Designing a nanobody against ectoine synthase

How do you cover a patch of greasy side chains when charged and polar groups lie all around them? That is the problem at this site on bacterial ectoine synthase. Methionine, isoleucine, leucine and phenylalanine sit among glutamates, glutamines and an arginine, and any polar group that a binder takes away from water needs a new partner.

Here is the target: MEAFTIFQQIDNGAVHYKDHSDSLPGIKWMKHPSFHGIHLKHMIRGKDTGHIFSSHLVKIGPGCCLEMHCHENHLELHEVIEGDGFCQLIENRFDYRPGKMAVIPEKESHLVQAGGNGLILLAKFFPAML

Here is the starting nanobody, our binder: QVQLQESGGGLVQAGDSLRLSCAASGRTFSILFMGWFRQAPGKEREFVAGIPVKSGITHYADFVKGRFTISRDNVKNTVYLQMNSLKPEDTAVYYCAALARLPGSSTGNIGYYWGQGTQVTVSS

Computed backbone of the complex, before any changes:
Amino acid sequence: MEAFTIFQQIDNGAVHYKDHSDSLPGIKWMKHPSFHGIHLKHMIRGKDTGHIFSSHLVKIGPGCCLEMHCHENHLELHEVIEGDGFCQLIENRFDYRPGKMAVIPEKESHLVQAGGNGLILLAKFFPAML
Amino acid sequence: QVQLQESGGGLVQAGDSLRLSCAASGRTFSILFMGWFRQAPGKEREFVAGIPVKSGITHYADFVKGRFTISRDNVKNTVYLQMNSLKPEDTAVYYCAALARLPGSSTGNIGYYWGQGTQVTVSS
């Protein structure tokens, strides 16, 4: 019997707050509105943090790309959980593999390209995106 | 597969304006971002201005301080750099750059294509 991956442990877990908990299996994966092969799970929303931050699972299919975009009013933190690929900024490229962390400034155009194993990352936004 | 041709460089005096243009040819549907970098003698190449093809949100290096404006003609696949209030420090070879998906079998091959460069010289 194989142990559950860190991704599976997160996706099948819960978010705990002082007075309640949110079960993550009960939260549906949503197709990204603009980009093919990208799915999002909105785990922690602004309403739960006084709008200070939000946190999302991002699943990028093999060879799929979270195409070039920026977030005008949000600092973004990427934490790579699984897979391989890279993040391309205007002047910089960060190779993505499990354990990689990257901070994306507001207004910085960037893309995230998954390699052959796809990519799963946490994306956190300050202030909250949703 | 993408070829870039710059034009519009030259010799001008401090305070003058120049307009650079860069036309992309041989293009596939893979160009993601177009812009300008520059390299002065003895210095590393540095970003000047750029524009993502889809969003159109312009980007400028801090040293530009509102003096340069980038624009793109989607029909012609051409980017323009309007350079106003030029200073001797702006003297450099200016390179058009396009960030594009590279041809090949590898998933996610993305890289810059570069023009040959156009010389801008600003005398005091």

We number each chain sequentially, without an antibody numbering scheme. Nothing has been measured in an assay: every structure and every effect on binding is a model's prediction.

At the start, the binder's Phe33 and Pro52 lie against the target's Met68, while its Phe33, Phe47 and His59 gather around the target's Ile90. CDR3 adds further packing, hydrogen bonds and a salt bridge. Each design is made from the running best and compared with it, and we keep its substitutions only if predicted affinity is higher.

Design 1. We begin with H59Y in CDR2 and I110T in CDR3, and predicted affinity is much lower. His59 rests against the target's Ile90, Glu108 and Ser109, and hydrogen-bonds to that serine. Ile110 covers the target's Phe86 and Leu111. The variant cannot be placed reliably, so we can only infer that tyrosine fits the histidine's spot poorly, or that threonine offers too little nonpolar surface.

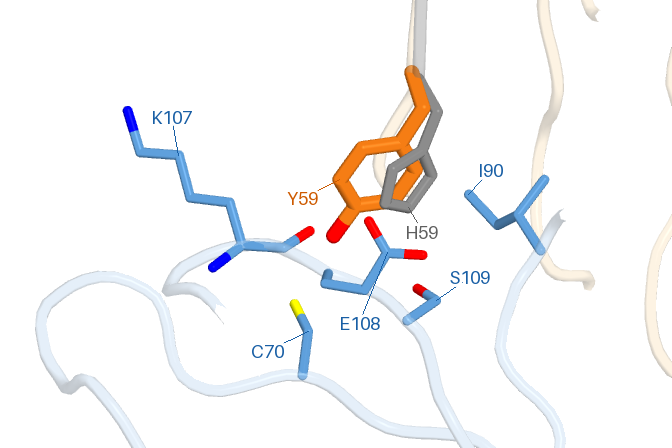
H59Y is overlaid on the earlier pose near the target's Ile90, Glu108 and Ser109, with the old side chain gray, the new one orange and target residues blue. Only one of the repeated predictions is pictured each time, with dashes for its possible hydrogen bonds; some don't hold up in repeat predictions, and the text doesn't count them.

Design 2. L32N and F33H in CDR1, with R101W in CDR3, give a far lower predicted affinity. Two hydrophobic side chains beside the target's Met68 become polar. We also give up Arg101, which forms a salt bridge with the target's Glu67 and a hydrogen bond with its Gln113. Any of these could matter, and there is no trustworthy structure to show new contacts.

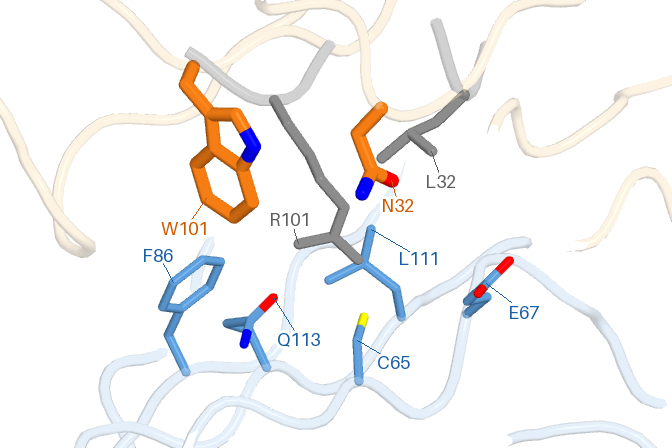
R101W and L32N are shown with the target's Glu67, Leu111 and Gln113.

Design 3. With R101M and T107N, both in CDR3, predicted affinity is much lower. Methionine keeps much of arginine's length but cannot make its salt bridge, and asparagine replaces a threonine resting on the target's Gly63. Losing the arginine's polar contacts is a plausible cause, although the new arrangement is uncertain.

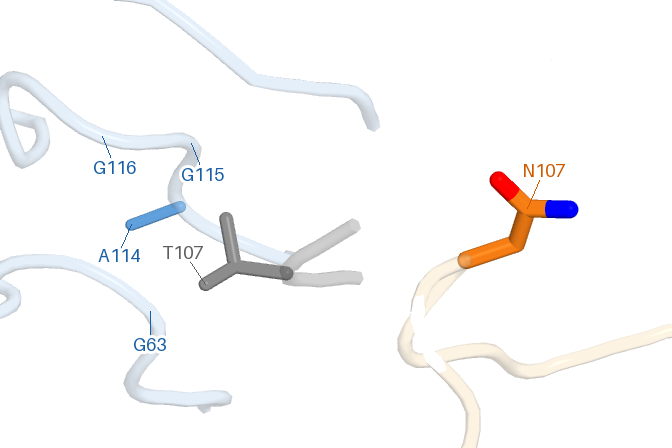
T107N is overlaid on the earlier pose beside the target's Gly63, Ala114 and Gly115.

Design 4. Now take I110R and Y112W in CDR3: predicted affinity is far lower. Arginine brings a charge to where isoleucine covers the target's Phe86 and Leu111. Tryptophan may also disturb the hydrogen bond from Tyr112 to the backbone of the target's Ile90. No dependable complex emerges to test either idea.

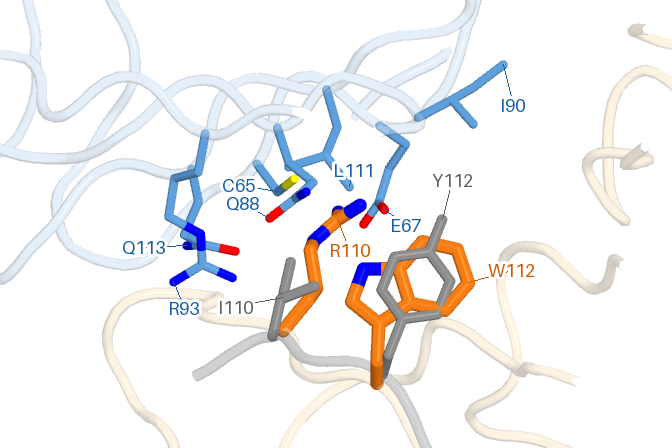
I110R and Y112W appear with the target's Gln88, Ile90, Arg93 and Leu111.

Design 5. L32F in CDR1 comes with K54R in CDR2, and predicted affinity is higher. Leu32 only grazes the target's Met68 and Leu111, whereas phenylalanine settles against both, and against Glu67. Lys54 has no lasting partner, but arginine lies against the target's Phe35 and forms a salt bridge with its Glu67. Both larger side chains seem to close gaps, though we cannot divide the credit. We carry both forward.

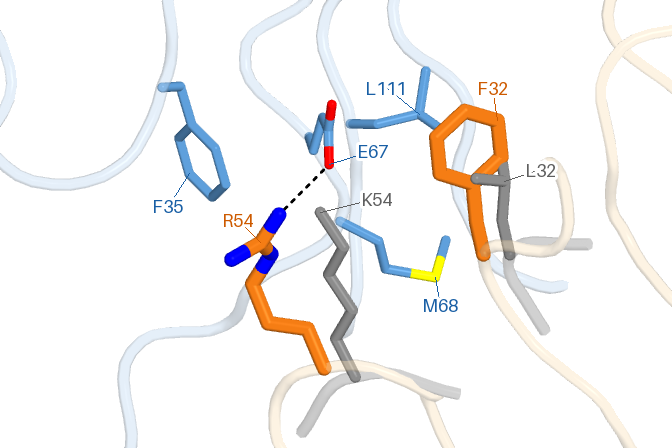
L32F and K54R are shown with the target's Phe35, Glu67, Met68 and Leu111.

Design 6. For F33W and H59W, predicted affinity is much lower than for the running best. Both original residues touch the target's Ile90, and His59 here hydrogen-bonds to the target's Lys107 backbone as well as Ser109. Two tryptophans may overcrowd this area, but their placement is unresolved.

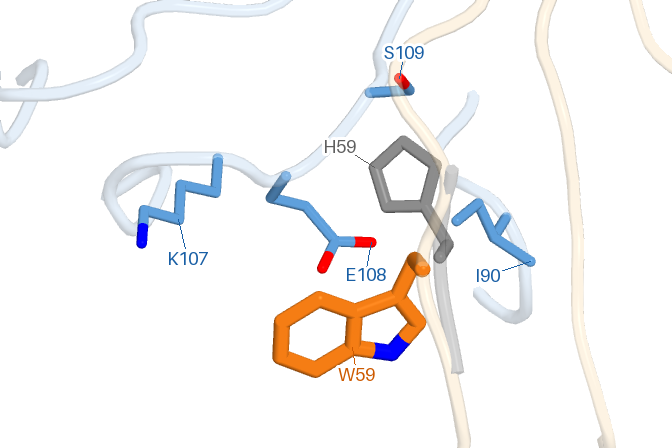
H59W is overlaid on the earlier pose among the target's Ile90, Lys107, Glu108 and Ser109.

Design 7. The CDR3 substitutions L99R and Y112K leave predicted affinity far lower. Leu99 lies against the target's Gln88, and Tyr112 bonds to its backbone at Ile90. The new contacts cannot be read with confidence; perhaps two positive charges lose water without finding partners.

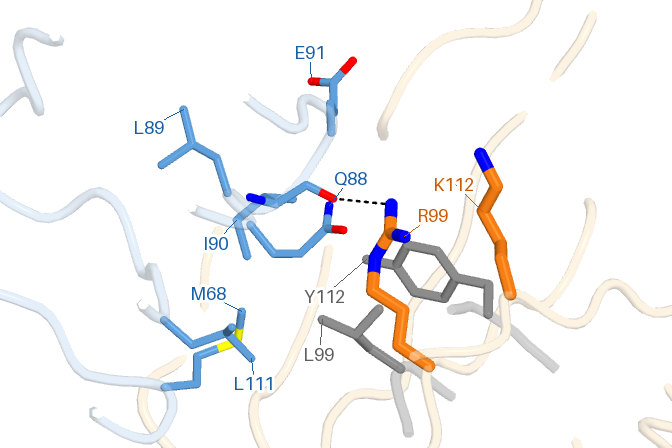
L99R and Y112K appear with the target's Met68, Gln88, Ile90 and Glu91.

Design 8. Next are H59P and Y112F, for which predicted affinity is much lower. Proline cannot reproduce histidine's side-chain hydrogen bonding and may distort the backbone. Phenylalanine lacks the hydroxyl that probably links Tyr112 to the target's Ile90. Without a reliable structure, these remain chemical guesses.

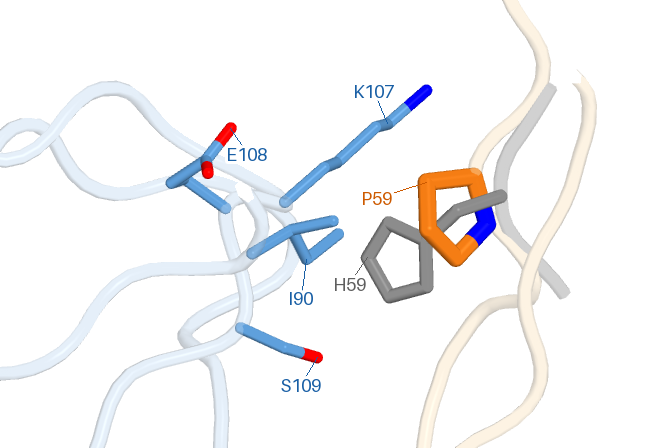
H59P is overlaid on the earlier pose near the target's Ile90, Lys107 and Ser109.

Design 9. With F33L in CDR1 and G108V in CDR3, predicted affinity is higher. Leucine keeps phenylalanine's contacts with the target's Met68 and Ile90, so a ring appears unnecessary there. Gly108 merely brushes the target's Phe86 and Gln113, while valine sits firmly against Gln113. That may outweigh two lost contacts, His59 with the target's Glu108 and Thr107 with its Gly63. Both substitutions join the running best.

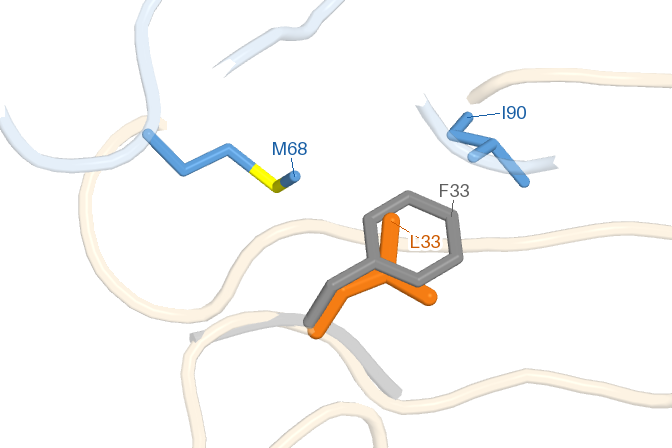
F33L is shown with the target's Met68 and Ile90.

Design 10. P52V and I57V in CDR2, together with V108I, bring a higher predicted affinity. They keep their respective target partners, Met68, Cys70 and Gln113, and the binder's Leu99 now reaches Met68 too. A closer fit is possible, but such similar contacts explain little. All three substitutions stay.

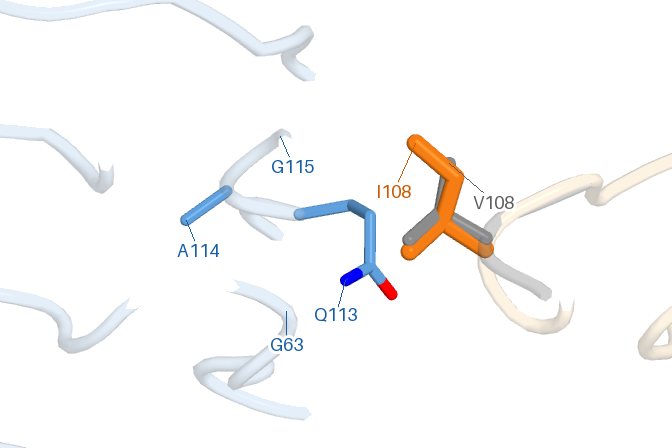
V108I appears beside the target's Gly63, Gln113, Ala114 and Gly115.

Design 11. Combine L33R with I108F, and predicted affinity is far lower. Leu33 touches the target's Met68 and Ile90, an unpromising setting for a charge. Phenylalanine may also be too bulky where Ile108 meets the target's Gln113. The variant has no convincing placement to confirm either suspicion.

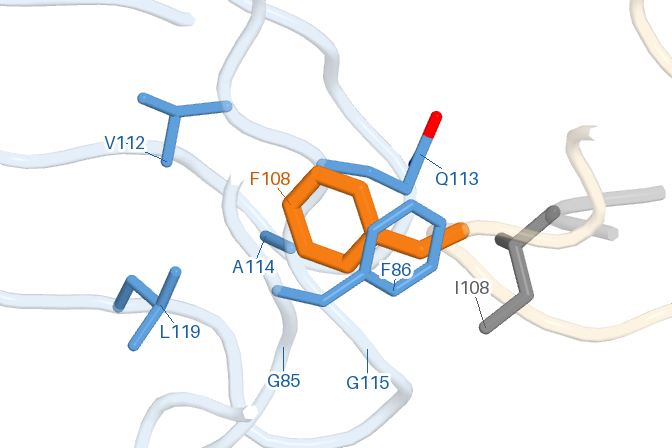
I108F is overlaid on the earlier pose near the target's Phe86, Gln113 and Ala114.

Design 12. G111N and Y112D change neighbours in CDR3, and predicted affinity is much lower. Gly111 hardly meets the target's Arg93, but its flexibility may help shape the loop. Tyr112 now both lies against the target's Ile90 and bonds to its backbone, a role ill suited to a short, charged aspartate. The resulting contacts are uncertain.

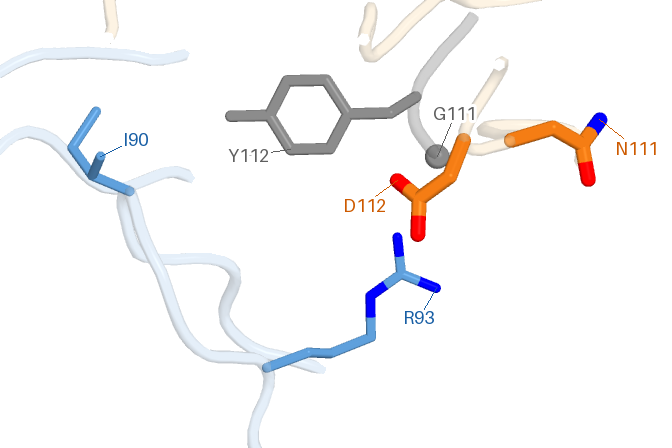
Y112D and G111N are shown with the target's Ile90 and Arg93.

Design 13. The pair H59E and I110M has a far lower predicted affinity. His59 adjoins the target's Glu108, so a glutamate might be repelled, and flexible methionine may cover the target's Phe86 and Leu111 less snugly than isoleucine. We have no dependable geometry to check this.

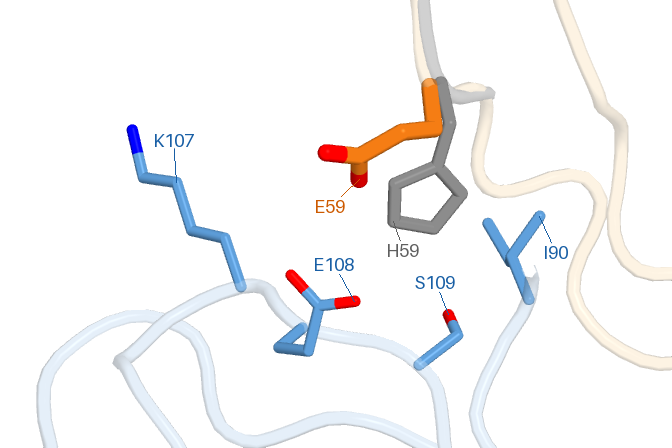
H59E is overlaid on the earlier pose beside the target's Lys107, Glu108 and Ser109.

Design 14. With V57S and I110P, predicted affinity is much lower. Serine scarcely reaches the target's Cys70, where valine sits closely. Proline keeps the contacts with the target's Phe86 and Leu111 and the backbone hydrogen bond to Arg93, and adds Gln113. Nearby, the binder's Asn109 gains the target's Phe86, while Ile108 loses the target's Gln113. The cost may lie in weaker packing at Cys70 or a shifted CDR3, though the contacts hardly explain its size.

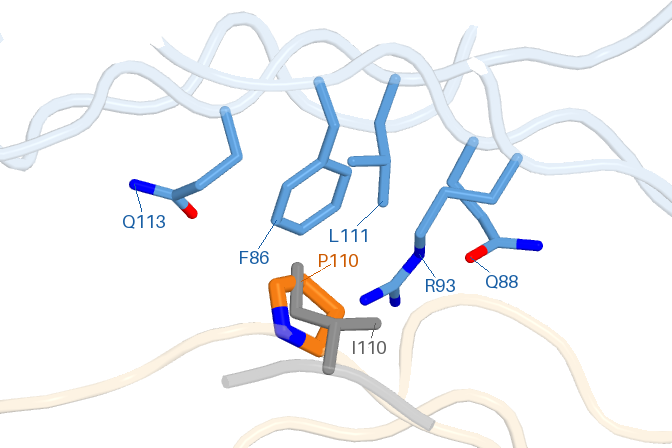
I110P appears with the target's Phe86, Arg93, Leu111 and Gln113.

Design 15. F32L, R54Q and Y112N together give a much lower predicted affinity. Where Phe32 covers the target's Glu67, Met68 and Leu111, leucine only skims Leu111. Gln54 and Asn112 let go of the target's Phe35 and Ile90. The changes spread: Leu33 and Leu99 lose the target's Met68, and Arg101 trades its hydrogen bond to the target's Gln113 for a salt bridge with Glu67. That bridge apparently cannot make up for the losses.

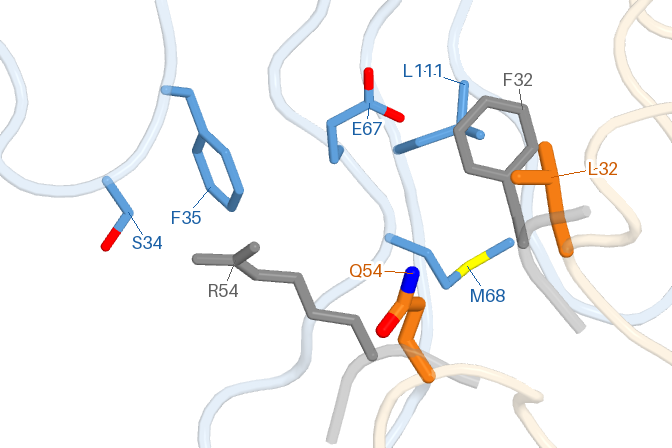
F32L and R54Q are shown with the target's Phe35, Glu67, Met68 and Leu111.

The best overall is design 10, whose predicted affinity is far higher than the starting nanobody's and whose interface is confidently modelled. It carries L32F, F33L, P52V, K54R, I57V and G108I.

Here is its sequence: QVQLQESGGGLVQAGDSLRLSCAASGRTFSIFLMGWFRQAPGKEREFVAGIVVRSGVTHYADFVKGRFTISRDNVKNTVYLQMNSLKPEDTAVYYCAALARLPGSSTINIGYYWGQGTQVTVSS

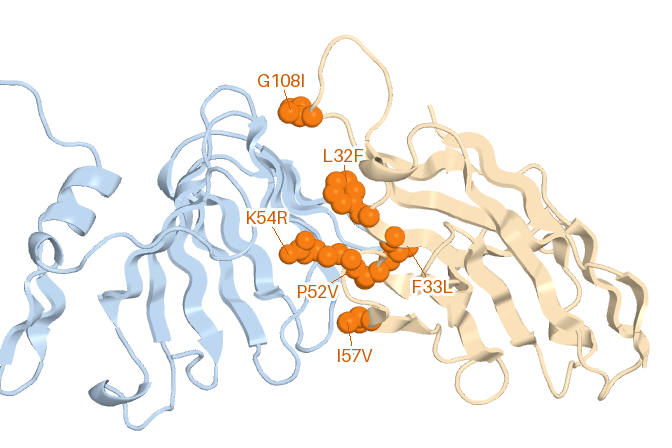
The whole final complex shows the target in pale blue and the binder in pale orange, with side chains that differ from the start as orange spheres.

So what does this target want? Substitutions always arrive in groups here, so each preference is an inference. The predictions favor nonpolar cover over the target's Met68 and Ile90, supplied by the binder's Phe32, Leu33, Val52, Leu99 and framework Phe47. They also favor branched aliphatic side chains at binder positions 57, 108 and 110, facing the target's Cys70, its Gln113, and its Phe86 and Leu111, respectively.

Around that packing, they favor keeping the binder's hydrogen bonds: His59 to the target's Ser109, Arg101 to its Gln113, and Tyr112 to its Ile90 backbone. Arginine suits binder position 54, against the target's Phe35, although no salt bridge to Glu67 persists in the final design. The predictions argue against new charges at binder positions 33, 99, 110 and 112, small polar residues at 32 and 57, and replacing His59, Arg101, Ile110 or Tyr112. Added bulk looks most useful where a side chain falls short of the target.